The target is Barrier-to-autointegration factor-like protein.

Target sequence: ELTPRLRAFLSEPIGEKDVSWVDGVSHQLAINLITKGFNKAYILLGQFLLMHKNEAEFQKWLIYCCGATEYEAQQSSNCLKEWCACFL

Starting nanobody sequence: QLQLVESGGGLVQAGGSMRLSCAASGSISNDFMGWHRQAPGKQRELVAAILIGSTRYDDSVKGRFTISRDNTKNTVYLQMNSLKVEDTAVYYCARLDLRRARYDYWGQGTQVTVSS

Predicted starting complex, target first:
């Protein structure tokens, strides 16, 4: 449920964390995201907000546009959702 | 610090078109930029937003309005087609502070009036 990585991410404000800090973002997914301009966690949060926190839409975007696996997309979406619940 | 200045508003007949511009005093290339509107007596509502290569539209304007960005001119546009009387509002350009998930800069607005 709360992985150690997710717990660490939720323990403080998002700040200037690299995108790789988002739970579910593997090394390869981080590379793909950085190439698209999403090098910071807060920018990926911006994409989630752009999609009105629609998890299904966000997950599809991660999979089809960024090359995420279904697992990575679910974990990343959950990470950002939980962050929004804690800090927004 | 960042200044946003809207222009392009005015009076237009229903069914017409209009293009709004939002000139920024600095780079906005990776910023979450939005167009909002506030009709008399109503709350301000998001109309369209852009981040990098992704856009989002309110259902009431989808298919009629287009948001775009010219990074060389630090300008965001809102192309409005097939305008309706209910589109009458003051239109504001804004930037979302992604780290706080709050809008931290707003323009002063430009009036759009659609007459029947």
């Amino acid at each position: 449920e709360l992985t150690p990585r997710l717990r660490a991410f939720l323990s403080e404000p998002i700040g200037e964390k690299d995108v790789s800090w988002v739970d579910g973002v593997s090394h390869q997914l981080a590379i793909n995201l950085i190439t698209k301009g999403f090098n910071k966690a807060y920018i990926l949060l911006g994409q989630f907000l752009l999609m009105h926190k629609n998890e299904a839409e966000f997950q599809k975007w991660l999979i089809y546009c960024c090359g995420a696996t279904e697992y990575e997309a679910q974990q990343s979406s959950n990470c950002l959702k939980e962050w929004c619940a804690c800090f927004l | 610090q960042l200044q946003l200045v809207e222009s392009g508003g005015g009076l237009v007949q229903a069914g017409g078109s209009m293009r709004l511009s939002c000139a920024a005093s600095g780079s906005i290339s990776n910023d979450f930029m939005g167009w909002h509107r506030q009709a008399p007596g109503k709350q301000r509502e998001l109309v369209a937003a852009i981040l990098i290569g992704s856009t989002r539209y309110d259902d009431s304007v989808k298919g009629r309005f287009t948001i775009s960005r010219d990074n060389t001119k630090n300008t965001v546009y809102l192309q409005m087609n097939s305008l309706k009387v209910e589109d009458t509002a003051v239109y504001y350009c804004a930037r979302l502070d992604l780290r706080r998930a709050r809008y931290d800069y707003w323009g002063q607005g430009t009036q759009v009036t659609v007459s029947s």

All structures and binding outcomes here are predictions from modeled complexes, not measurements.

## Candidate 1: I52T + A101M

With I52T + A101M, predicted binding is far weaker than for the starting design, our initial baseline. There, binder I52 in CDR2 rests against target G37 and F38, while binder A101 in CDR3 touches target L88. The mutant cannot be placed with confidence. Polar threonine may suit the F38 patch poorly, but either mutation could be responsible.

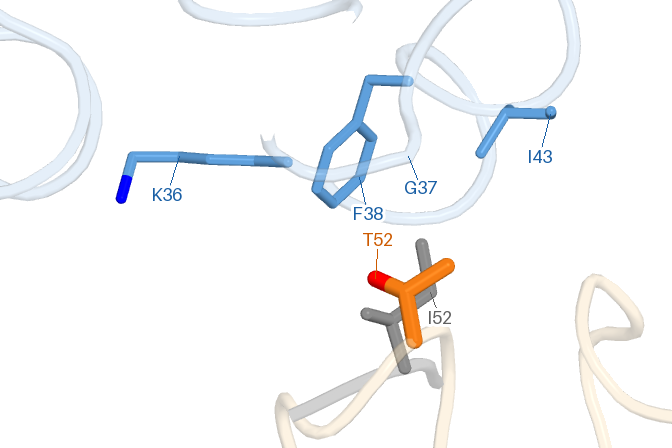
I52T, with the old side chain in gray, the new one in orange, and target K36, G37, F38 and I43 in blue. The close-ups each come from a single predicted structure, whose polar contacts are dashed; the text follows the consensus of the predictions, so the two can differ.

## Candidate 2: L51Y + R99Y

L51Y + R99Y underperforms badly in silico. Binder L51 normally lies against target G46 and Q47, and binder R99 contacts target I14 and Y42 while forming a salt bridge with E16. No reliable complex emerges, so crowding at 51 and loss of charge at 99 both remain possible causes.

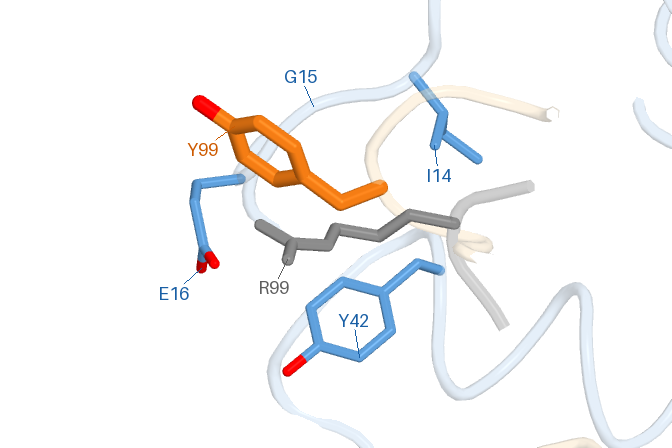
R99Y beside target I14, G15, E16 and Y42.

## Candidate 3: R99N

R99N alone is predicted to bind far worse. Its placement is uncertain, but a short, neutral asparagine cannot reproduce the salt bridge to target E16, and probably covers less of target I14 and Y42.

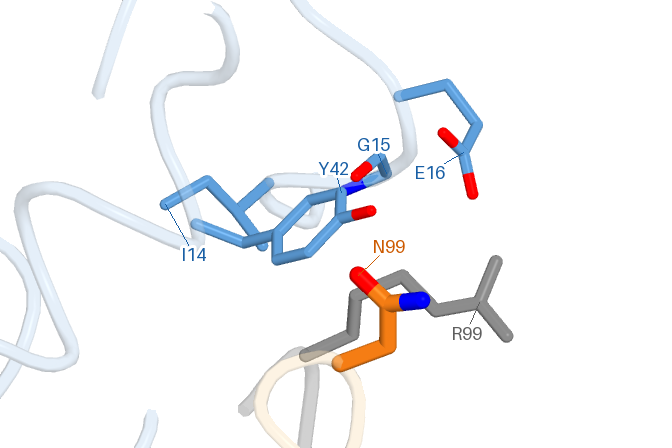
R99N overlaid on the baseline pose, near target I14, E16 and Y42.

## Candidate 4: R99K + A101Y

R99K + A101Y is expected to be a much weaker binder, and has no dependable binding mode. Lysine preserves the charge that pairs with target E16. Suspicion therefore falls on the bulky tyrosine replacing alanine beside target L88, although this pair cannot establish that.

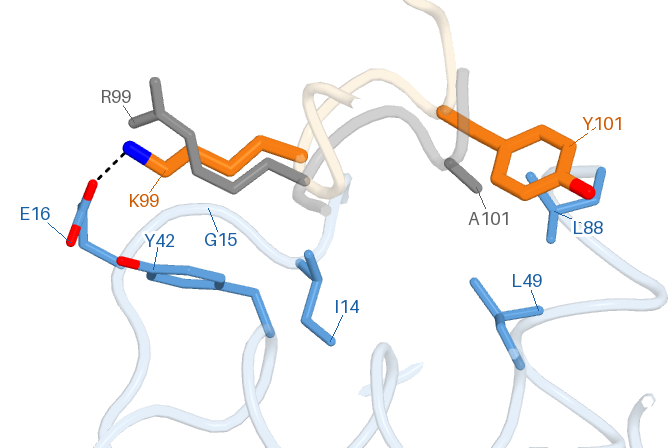
R99K + A101Y with target E16, Y42, L49 and L88.

## Candidate 5: I50W + I52F

Predicted binding is far weaker after I50W + I52F. In the baseline, binder I50 only grazes target L50, and binder I52 meets target G37 and F38. Two aromatic side chains may be more than these sites can hold, but the mutant complex is too uncertain to tell.

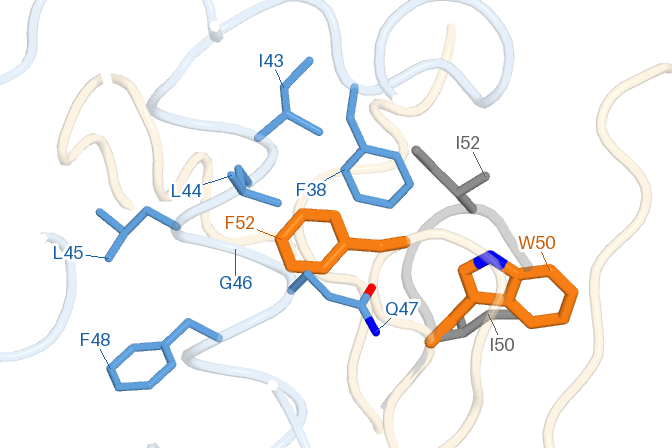
I50W + I52F superimposed on the baseline pose, with target F38, I43, G46 and Q47.

## Candidate 6: A101L

A101L is predicted to bind better and becomes the baseline. Alanine reaches only target L88, whereas leucine also reaches target W83. The likely benefit is that a longer aliphatic side chain buries more of this hydrophobic surface.

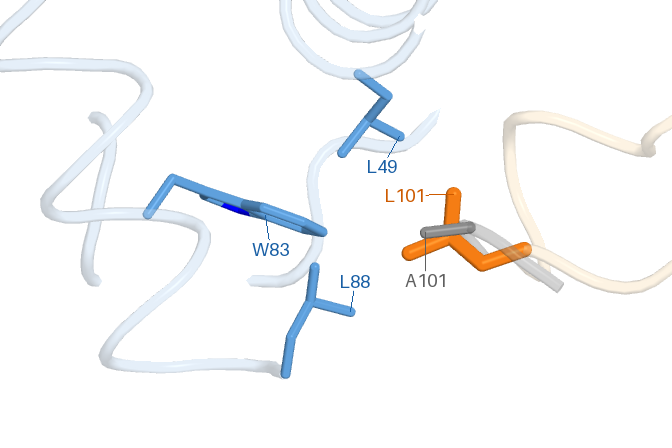
A101L among target L49, W83 and L88.

## Candidate 7: R99E + L101A

Against the new baseline, R99E + L101A underperforms heavily in silico, with no trustworthy pose. Glutamate would put a negative charge where arginine pairs with target E16, and alanine removes the side chain that reaches target W83. Both plausibly hurt.

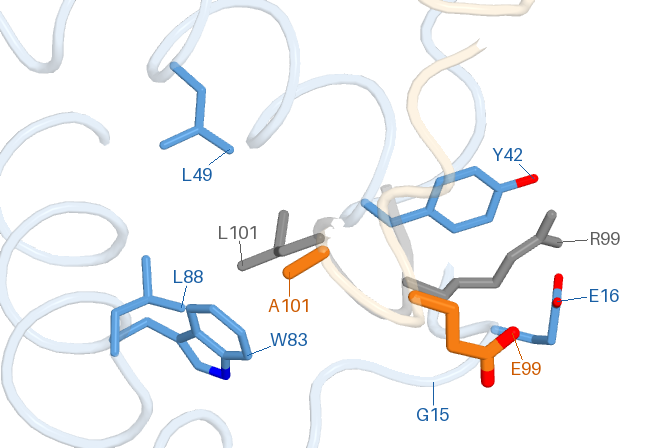
R99E + L101A laid onto the baseline pose, with target E16, Y42, W83 and L88.

## Candidate 8: S54G

S54G makes predicted binding much weaker. Binder S54 in CDR2 forms a hydrogen bond with target Q47, and the glycine variant finds no convincing orientation. Losing the hydroxyl may remove a polar anchor, and glycine may also loosen the loop.

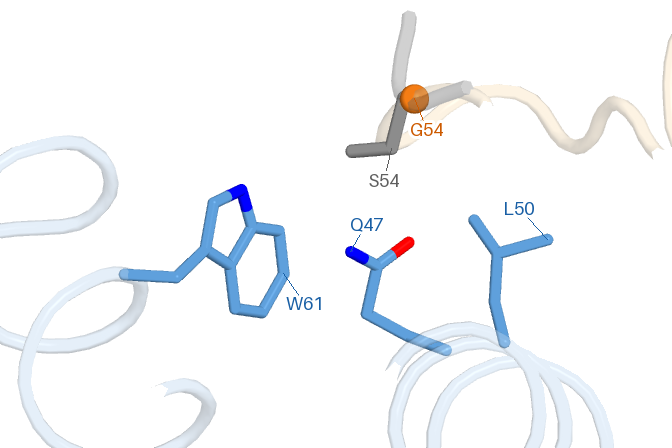
S54G near target Q47, L50 and W61.

## Candidate 9: R56N + L98M

R56N + L98M leaves predicted binding about the same, so neither mutation is kept. Like arginine, binder N56 touches target L50 and hydrogen-bonds to H52, but it trades packing on H52 for a bond to the L50 backbone. Binder M98 adds target I43 to leucine's contacts with Y42 and G46, and binder R99 picks up target I14. Extra contacts do not necessarily improve a design.

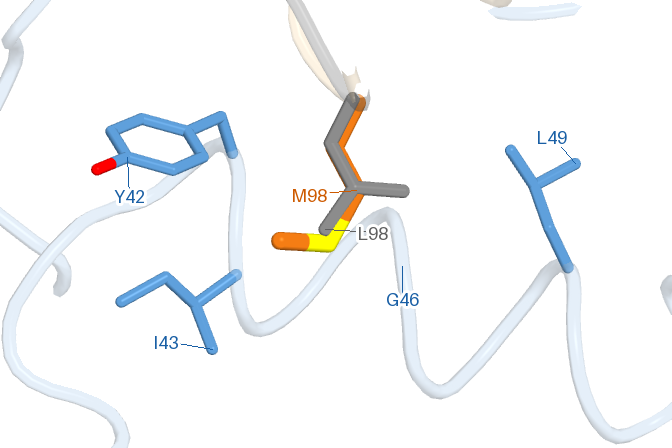
L98M against target Y42, I43, G46 and L49.

## Candidate 10: L101F

L101F is expected to give a far weaker binder. Phenylalanine keeps leucine's contact with target L88 and gains L49, but loses W83. Both side chains are hydrophobic, which suggests that shape matters: a rigid ring seems to fit less well than a branched aliphatic group.

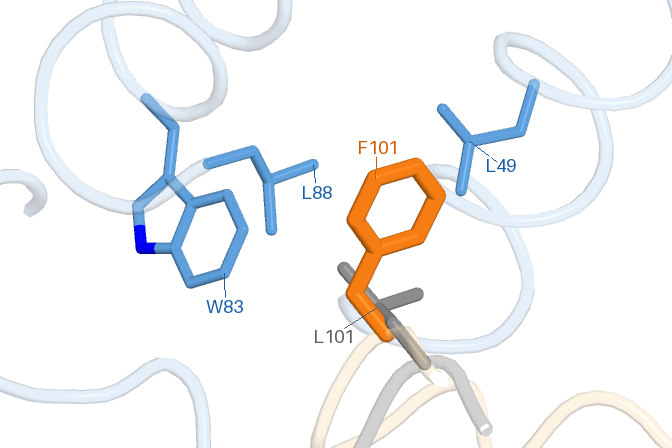
L101F with target L49, W83 and L88.

## Candidate 11: S54G + R100T

S54G + R100T is predicted to bind far worse, and its position on the target is unresolved. Binder R100 has no consistent target contact, while binder S54 bonds to target Q47. S54G alone already causes a large loss, and R100T does not rescue it.

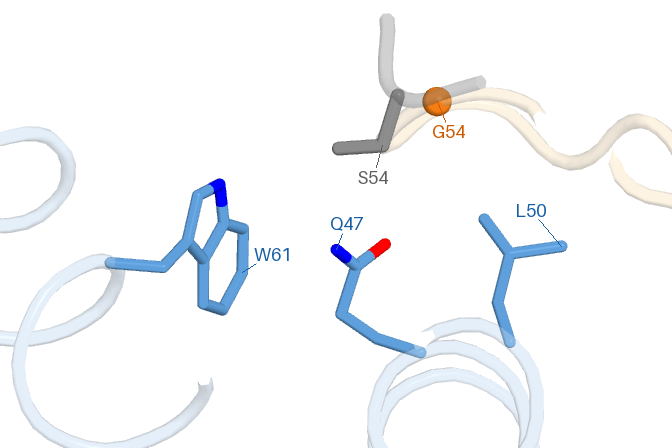
S54G alongside target Q47, L50 and W61.

## Candidate 12: S54W

S54W underperforms in silico. Tryptophan lies against target Q47 and W61, but serine's hydrogen bond to Q47 is gone. The added packing apparently fails to repay the lost polar interaction.

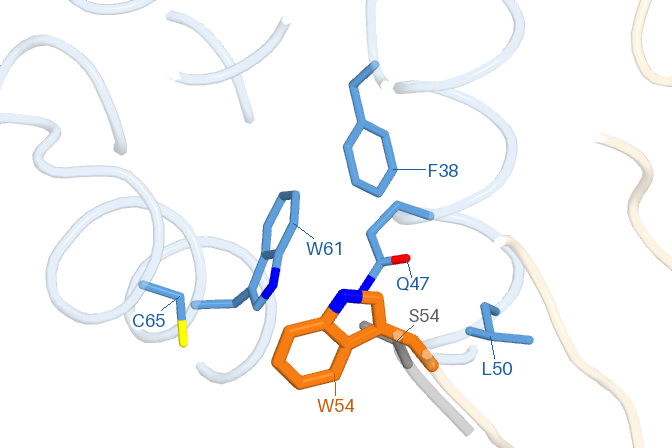
S54W surrounded by target F38, Q47, L50, W61 and C65.

## Candidate 13: R56Q

Predicted binding is weaker with R56Q. Glutamine retains packing against target L50 and H52, but hydrogen-bonds to the L50 backbone instead of H52. Arginine and the asparagine of candidate 9 both bond to target H52, so that bond may matter, though L98M complicates the comparison.

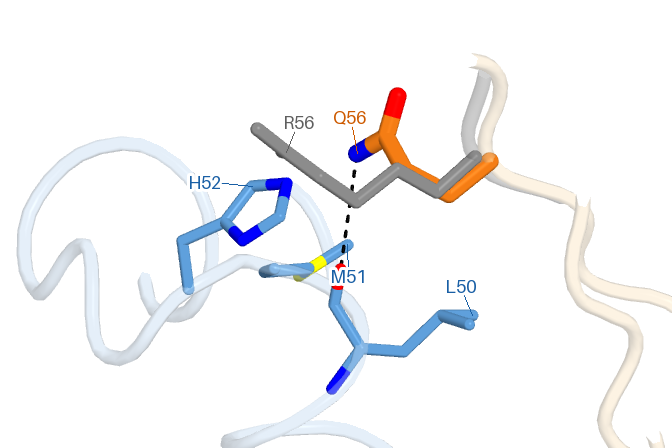
R56Q next to target L50, M51 and H52.

## Candidate 14: R99K + L101V

R99K + L101V outperforms the baseline in silico, and both mutations are carried forward. Binder K99 keeps the salt bridge to target E16 and the contact with Y42, adding I14 and G15. Binder V101 holds target W83 and L88 and adds L49. Neither mutation can take sole credit, but lysine is evidently tolerated here, which strengthens the suspicion against tyrosine in candidate 4.

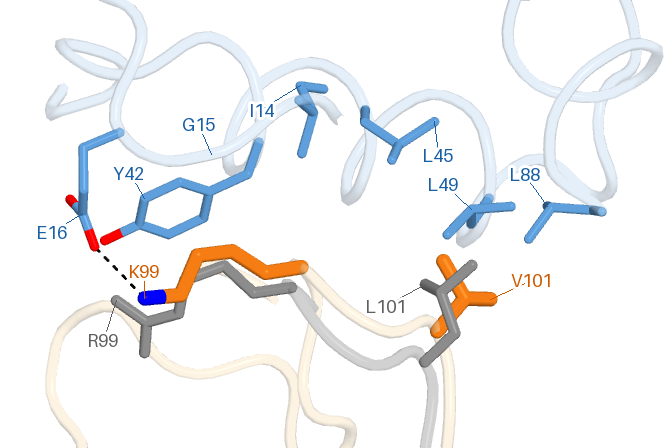
R99K + L101V with target I14, G15, E16, Y42, L49 and L88.

## Candidate 15: T55V + L98V

T55V + L98V is expected to be a much weaker binder, and yields no credible complex. Binder T55 only brushes target L50, whereas binder L98 sits against target Y42 and G46. Valine at 98 may be too short to reach this helix, though an effect of T55V on the CDR2 loop cannot be excluded.

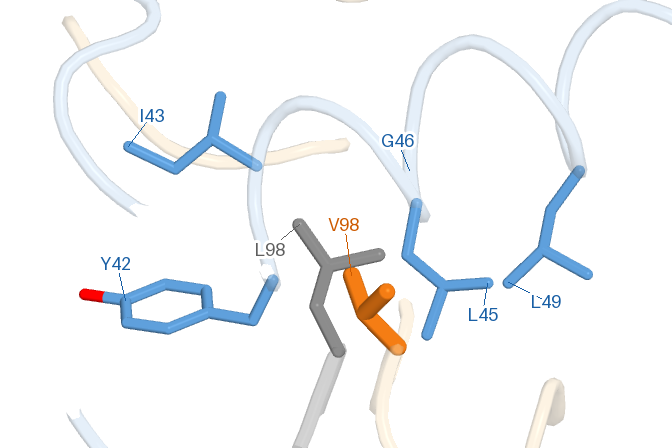
L98V overlaid on the baseline pose, with target Y42, I43, G46 and L49.

## Candidate 16: I52L + S54N

With I52L + S54N, predicted binding is stronger, and the pair joins the baseline. Binder L52 keeps isoleucine's contacts with target G37 and F38. Binder N54 preserves the hydrogen bond to target Q47 and now packs against it too. Elsewhere, binder F32 gains target L49, and binder L51 loses target Q47. Asparagine may help by combining bonding with packing, but its effect is not separated from leucine's.

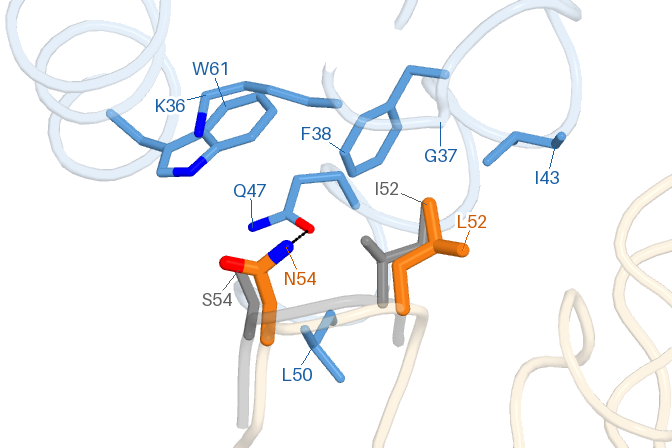
I52L + S54N with target G37, F38, Q47 and W61.

## Candidate 17: K99E

K99E is predicted to bind far worse. Glutamate still touches target I14 but loses G15 and Y42, and the salt bridge gives way to a negative charge close to target E16. Repulsion and lost packing probably both contribute.

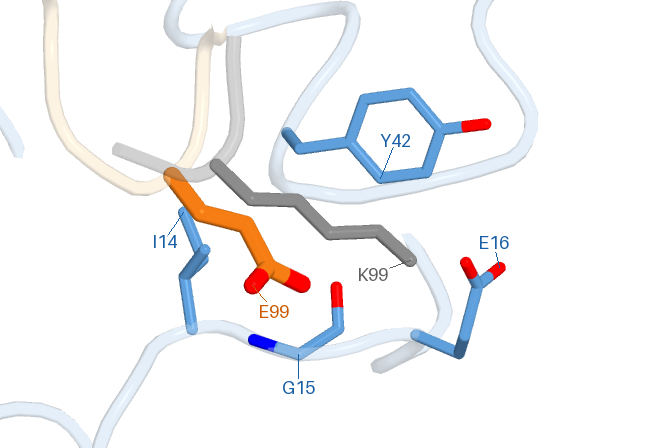
K99E facing target I14, G15, E16 and Y42.

## What the target wants

The best design is candidate 16, which carries I52L + S54N + R99K + A101V relative to the start. It is predicted to bind far better than the starting nanobody, and its interface is modeled with confidence.

Final sequence: QLQLVESGGGLVQAGGSMRLSCAASGSISNDFMGWHRQAPGKQRELVAAILLGNTRYDDSVKGRFTISRDNTKNTVYLQMNSLKVEDTAVYYCARLDLKRVRYDYWGQGTQVTVSS

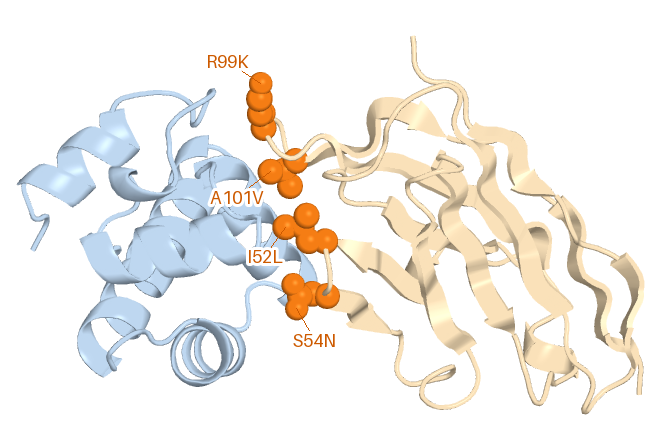
The final complex, with the target in pale blue, the binder in pale orange, and side chains that differ from the start as orange spheres.

In CDR3, the predictions favor a long, positive side chain at binder position 99, pairing with target E16 and lying along I14, G15 and Y42. At binder position 101 they favor a branched aliphatic residue, valine or leucine, against target W83 and L88.

In CDR2, they favor a compact hydrogen-bonding residue at binder position 54 for target Q47, leucine or isoleucine at 52 for target G37 and F38, and a residue at 56, such as arginine, that bonds to target H52. Binder F32, L51 and L98 supply hydrophobic packing along target Y42, G46, L49 and L50, though none is tested alone.

The predictions argue against acidic or short neutral residues at binder position 99, aromatic rings at 101, glycine or tryptophan at 54, and glutamine at 56. Aromatics at 50 to 52, threonine at 52 and valine at 98 also look unfavorable, but that evidence comes only from paired mutations.